Client: A phenylalanine in one of the target's loops meets two different binder helices. It belongs to an anti-sigma factor antagonist from an unclassified Cyanobium, and the sequence may be just one domain.

Target: MEDLYVLRPSGFIDAEKGLELRHTIGDLVAARPQDILIDCAGVDFMDSSGFGCLVATLKRVREQGRQLYLCSLSSQLRMVLELTGTDRVFTVFPGYEECLAHLRSARPLTPPPPAR

Starting minibinder, with three helices: MKEDFFELLSMVSEDEIVEFFQAHGKMLKKEFKEQEKLYKKDKGKNPKIVKKYYKMLKKQAKGFQEFRDYLLKRQ

Predicted complex (target, then binder):
């Protein structure tokens, strides 16, 4: 049974908050197999240290055989990803519902969840 | 498609990744907030404000480009 765990960080993601995310997600994927979505709607900016923690987190989640998704990136962070070409490294959606729609289409034999 | 970058990542530890980006991460939160506020208020009309805002974004992106180059050299 596959699950999606959603995290919603906020503010400025620096080394400290990045480390917290890394540890939290590491514990989540170690405890049971699940995909992770980081919903960045409340994130104003992520500095280089925070980004390094995000890359380390991607490595950890992929080593557990799971996927890491991002959504709701600010226009500034989207531009940074485009400038570096890393939008092909991370799987990014406009928002939460677009991520769910993608997961639903990737597993077409699973009935869709009821509307909320 | 992501497999090429993930194969490169398998050659380094999580701690090495974090340490690399810590060495390259020096963007001040105050500077970002000030430049973003000016850029939004100006609405792209002043070339100096636009240029400085994009220079700030490129500075943020530089660390990832250097990290990818670093990984490629380790092969």

Consultant: That is the target's Phe45. All the structures and outcomes here are a model's predictions, plausible but never measured. Each mutant is compared with the template, the best binder so far.

Client: What does I49V do? Binder Ile49, in helix 3, has no lasting contact with the target.

Consultant: The modelled interaction is essentially unchanged. Valine makes no lasting contact either, so the lost methyl group probably matters little. The template stays.

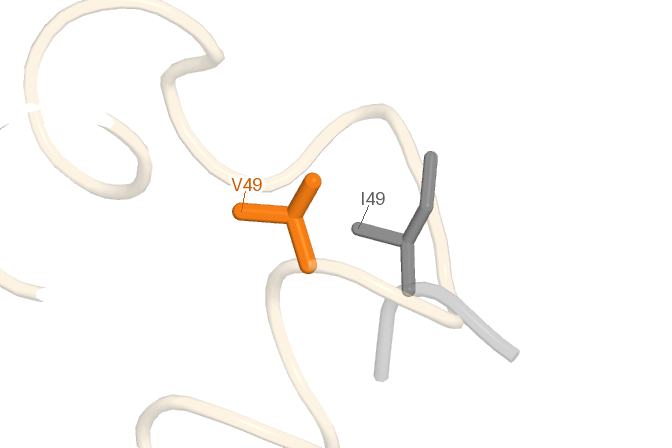
I49V, with no target residue near enough to draw; close-ups show old side chains in gray, new ones in orange and target residues in blue. Only one of the repeated predictions is pictured each time, with dashes for its possible hydrogen bonds; a bond that most other predictions lack is treated as absent in the text.

Client: And K29I, in helix 2? The lysine rests against the target's Phe12.

Consultant: It comes out level in the prediction and is not kept. Isoleucine only grazes target Asp47 and Ser49, while binder Lys33 and Lys40 form salt bridges with target Asp14 and Asp44, perhaps compensating.

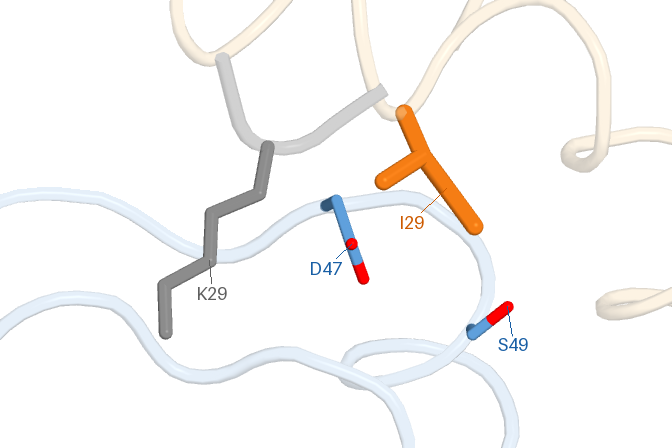
K29I near target Asp47 and Ser49, with the old binder overlaid on the new pose.

Client: L57F changes a helix 3 leucine that touches target Met79 and Val80.

Consultant: The prediction hardly moves, so leucine stays. The ring keeps those partners and also reaches target Phe45 and Gln76. There seems to be room for bulk here, but little reward.

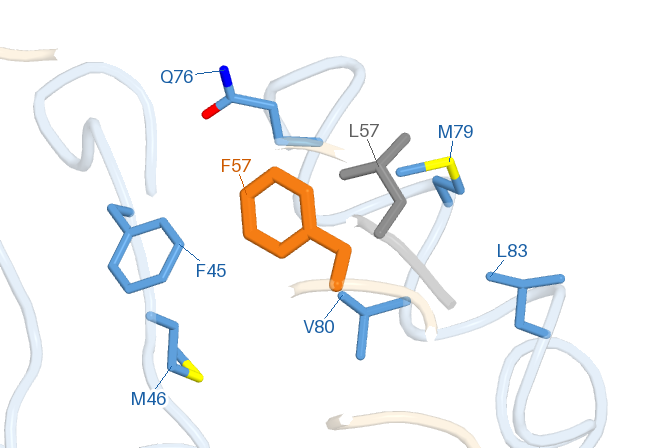
L57F among target Phe45, Gln76, Met79 and Val80.

Client: What about L9M with I17Y? Leu9, in helix 1, touches target Val55 and has a backbone hydrogen bond to Lys59. Ile17, in helix 2, lies against target Gly52, Val55 and Ala56.

Consultant: The modelled interaction gets much weaker, and the binder cannot be placed reliably. Tyrosine may be too big for a spot where the helices approach so closely, though methionine could also contribute.

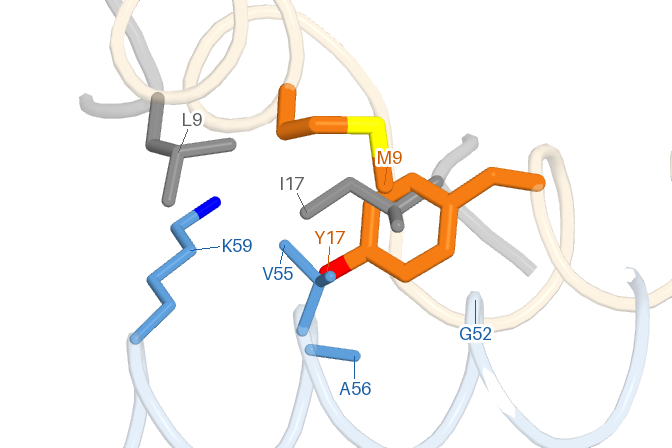
L9M and I17Y with target Gly52, Val55, Ala56 and Lys59.

Client: Suppose I17L is paired with V18F, whose valine contacts target Cys53.

Consultant: That mutant comes out behind in the prediction. Leucine keeps target Val55 and Ala56 but loses Gly52, while phenylalanine extends from Cys53 to Ala15 and Leu19. Either new shape might disturb the seating of helix 2.

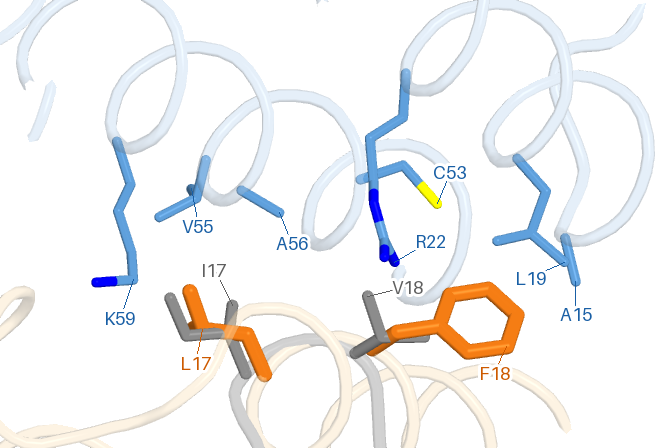
I17L and V18F beside target Ala15, Leu19, Cys53, Val55 and Ala56.

Client: In helix 3, Ala61 skims target Val80, Leu83 and Thr84, and Phe64 sits against target Phe51, Thr84 and Thr86. How do A61D and F64Y fare?

Consultant: They weaken the modelled interaction. Aspartate presses on target Leu83, and tyrosine retains only Thr84. A charge or hydroxyl is probably costly to bury on this largely nonpolar surface, but the two effects cannot be separated.

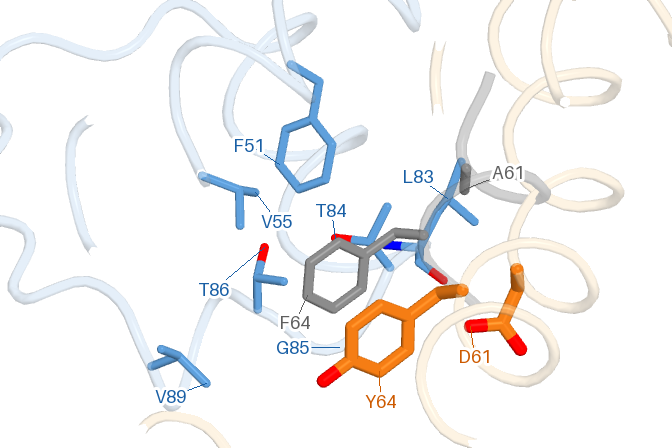
A61D and F64Y near target Phe51, Leu83, Thr84 and Thr86.

Client: G25Y with K29V? Gly25, in helix 2, brushes target Ser48, and Lys29 is the one on target Phe12.

Consultant: The pair falls behind in the prediction. Tyrosine meets target Ser48, and valine meets Asp47. Since the similar isoleucine is tolerated at position 29, I suspect the ring crowds the start of the target's helix.

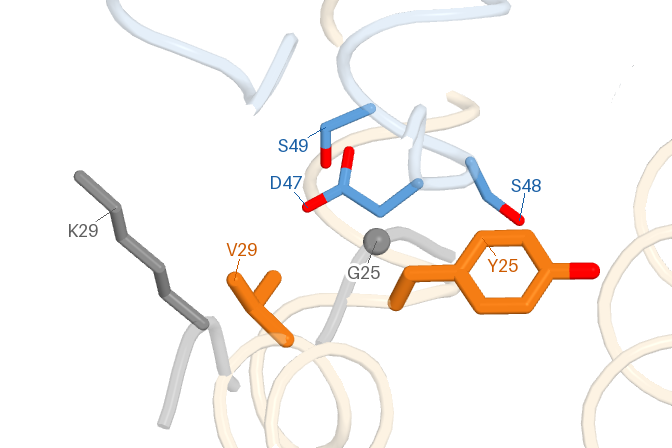
G25Y and K29V by target Asp47, Ser48 and Ser49, with the old binder overlaid on the new pose.

Client: Consider F6G and E14Y. Phe6, in helix 1, leans on target Arg62. Glu14, in helix 2, forms salt bridges with target Arg22 and Arg60, touches Ala56 and Lys59, and lies near Glu63.

Consultant: The modelled interaction gets weaker. Glycine scarcely reaches target Arg62. Tyrosine hydrogen-bonds to target Glu63 and still touches Lys59 and Arg60, but the salt bridges are gone. Their loss could explain it, as could removing the ring or putting a flexible glycine in a helix.

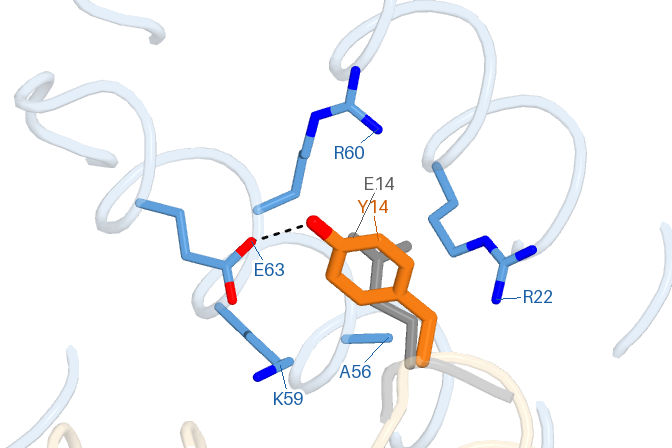
E14Y facing target Arg22, Lys59, Arg60 and Glu63.

Client: What happens with L9E and H24T? Leu9 covers target Val55, while His24, in helix 2, only just reaches target Ser48.

Consultant: This mutant trails the template in the prediction, and its placement is uncertain. A charge against Val55 seems the likelier cause, although threonine, a poor helix former, may add to it.

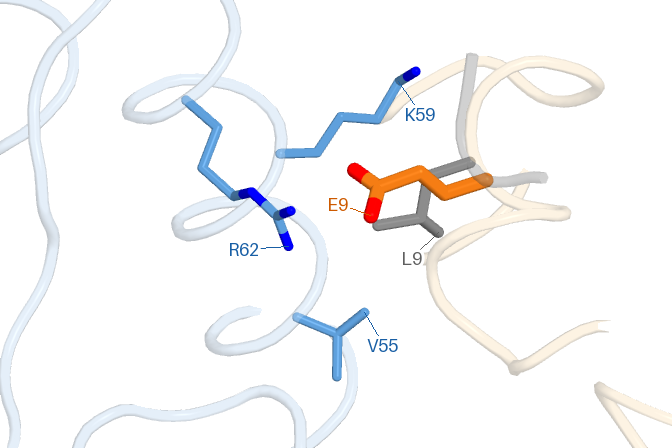
L9E with target Val55, Lys59 and Arg62.

Client: And S10D? That helix 1 serine has a faint contact with target Lys59.

Consultant: The modelled interaction gets stronger, making this the template. Aspartate sits near the like charge of target Glu63, so its own contacts do not explain the gain. Elsewhere, binder Glu36, Leu57 and Ala61 pick up target Phe45, Gln76 and Leu83, respectively.

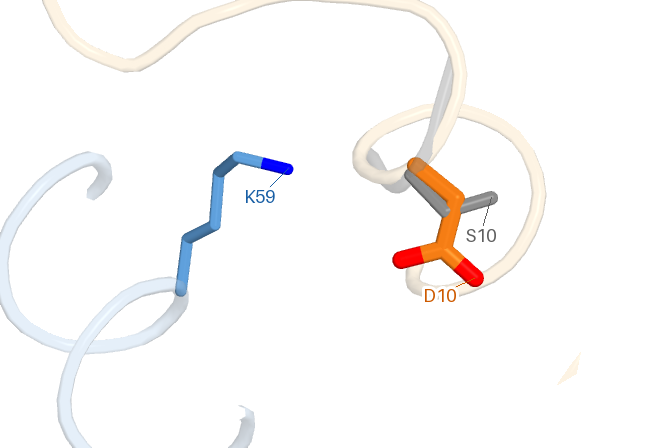
S10D beside target Lys59.

Client: G63I replaces a helix 3 glycine that has no persistent target contact.

Consultant: It comes out ahead in the prediction and is carried forward. Isoleucine only brushes target Ser48, while binder Phe5 settles against target Val55. Replacing glycine may steady the helix.

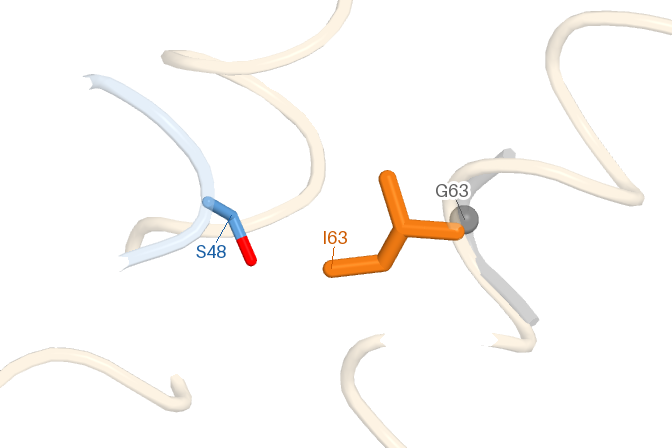
G63I near target Ser48.

Client: What of I17Q with E36D, both in helix 2? Ile17 has its patch around target Val55, and Glu36 now touches target Phe45.

Consultant: The mutant lands far behind in the prediction, with no dependable binding position. Glutamine brings a polar amide to a nonpolar patch, and aspartate shortens the reach toward Phe45. Every mutant altering Ile17 has lost ground, suggesting a snug fit, though each carries another substitution.

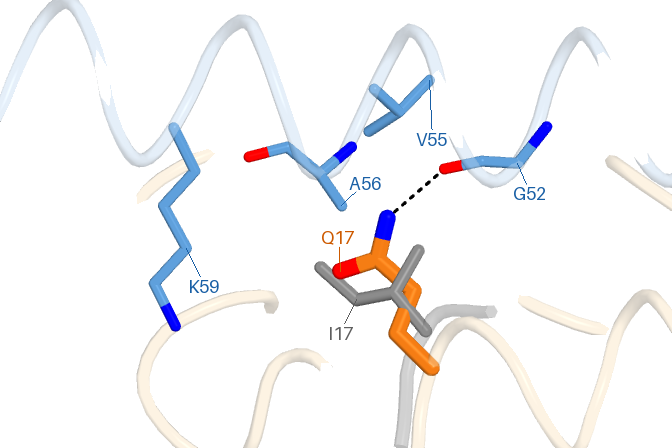
I17Q against target Gly52, Val55, Ala56 and Lys59.

Client: F32H and E36F change helix 2 residues that both contact target Phe45.

Consultant: Together they strengthen the modelled interaction, and both join the template. Histidine touches target Phe45 and Asp47, and the new phenylalanine spans target Phe12, Asp44 and Phe45. Plausibly the polar ring suits Asp47 while the nonpolar ring suits the aromatic pair, but neither substitution is isolated.

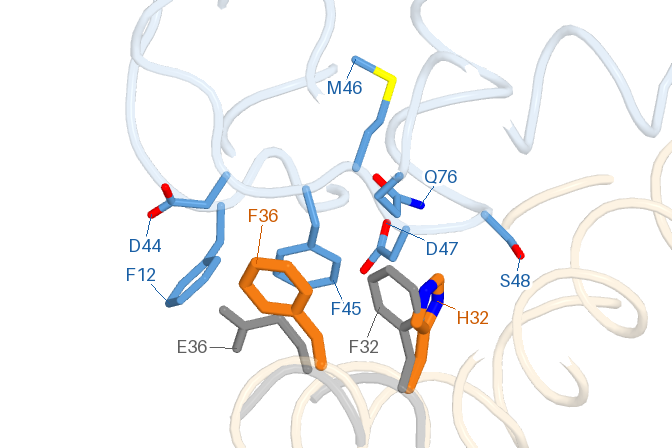
F32H and E36F around target Phe12, Asp44, Phe45 and Asp47.

Client: How about Y53F and L57I in helix 3? Tyr53 touches target Gln76, and Leu57 touches target Gln76 and Met79.

Consultant: The prediction is a tie, so neither is kept. Both retain their partners, with phenylalanine adding target Phe45 and isoleucine adding Val80. This area seems tolerant of similar side chains.

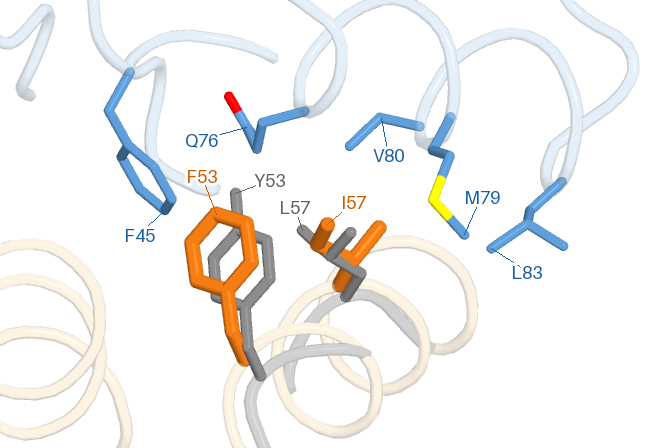
Y53F and L57I with target Phe45, Gln76, Met79 and Val80.

Client: And A61V, where the alanine now rests on target Leu83?

Consultant: The modelled interaction holds steady, and alanine remains. Valine touches target Thr84 as well as Leu83, so a slightly larger nonpolar group apparently fits without adding much.

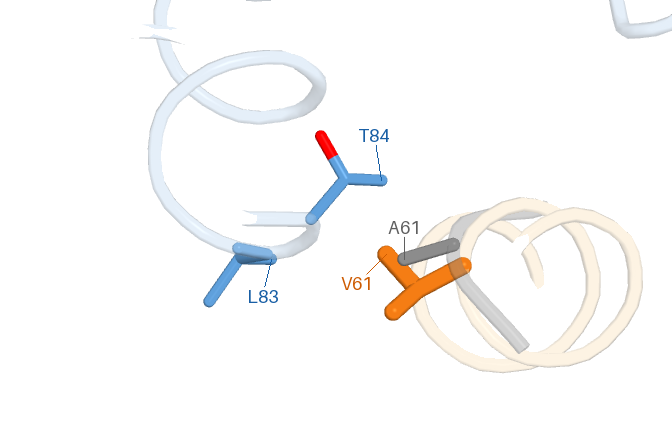
A61V beside target Leu83 and Thr84.

Client: Take K33R with R68I. Lys33, in helix 2, lies on target Phe12, whereas Arg68, in helix 3, has no regular target partner.

Consultant: The pair comes out ahead in the prediction and enters the template. Arginine touches target Phe12 and Phe45 and forms a salt bridge with Asp14. Its flat, charged tip may suit rings beside an acid. Isoleucine makes no lasting target contact, but an indirect contribution remains possible.

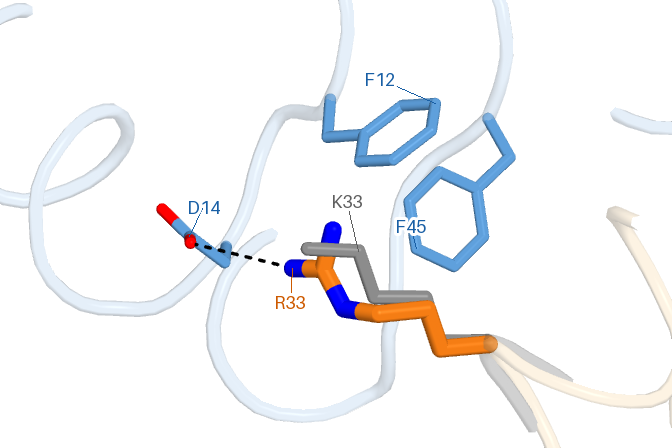
K33R with target Phe12, Asp14 and Phe45.

Client: What does F64V do to the contact with target Phe51, Thr84 and Thr86?

Consultant: Predicted strength stays about the same, and the template keeps phenylalanine. Valine loses target Thr86 but holds Phe51 and Thr84. Unlike tyrosine, it is wholly nonpolar, which may matter more than having a ring.

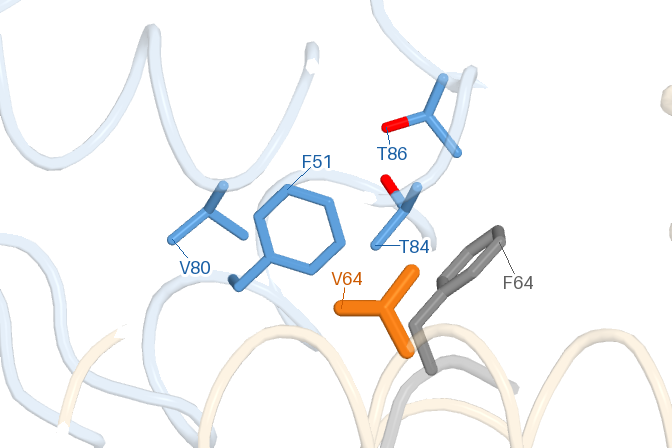
F64V near target Phe51, Thr84 and Thr86.

Client: And K2A with G25S? Lys2, in helix 1, touches target Val89 and hydrogen-bonds to its backbone. Gly25 still just skims target Ser48.

Consultant: The modelled interaction gets stronger, and both are kept. Alanine only grazes target Arg88 and Val89, while serine hydrogen-bonds to target Ser49. A small hydroxyl may fit where tyrosine seems to crowd, though alanine could share the credit.

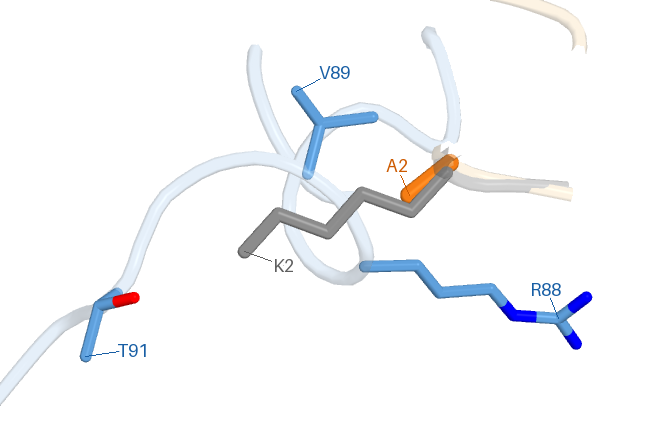
K2A near target Arg88, Val89 and Thr91.

Client: Which design is best overall?

Consultant: That last mutant, combining K2A, S10D, G25S, F32H, K33R, E36F, G63I and R68I. It comes out far ahead of the start in the prediction, with a confidently modelled interface.

Final sequence: MAEDFFELLDMVSEDEIVEFFQAHSKMLKKEHREQFKLYKKDKGKNPKIVKKYYKMLKKQAKIFQEFIDYLLKRQ

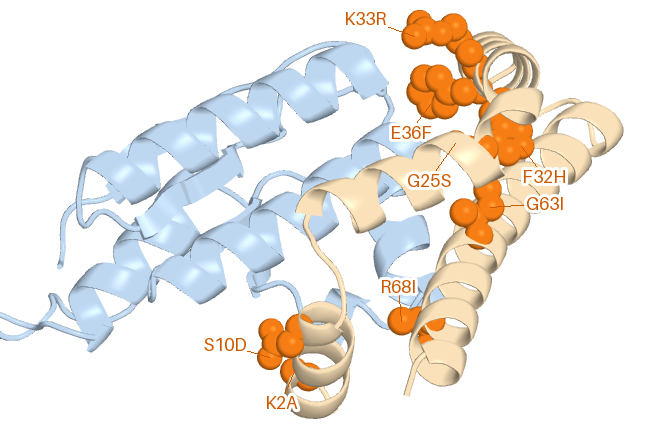
The final complex, with the target pale blue, the binder pale orange and side chains that differ from the start as orange spheres.

Client: So what does this target want from a binder?

Consultant: The predictions favor nonpolar Leu9 and Ile17 on the binder against target Val55 and Ala56, with a compact Val18 by target Cys53. Acidic binder residues at 14 and 15 complement target Arg22, with Glu14 also reaching Arg60. Around target Phe12, Phe45 and Asp14, they favor an aromatic residue at binder position 36 and arginine at 33. A small polar residue suits 25, opposite target Ser49. Binder positions 57, 61 and 64 cover target Met79, Leu83 and Phe51 with nonpolar side chains whose size can vary.

They disfavor charge at binder positions 9 and 61, reshaping Ile17, large rings at 18 or 25, tyrosine at 64, and stripping Phe6 and Glu14. All those warnings, and the preferences at 25, 33 and 36, come from paired substitutions, so each position's share remains an inference.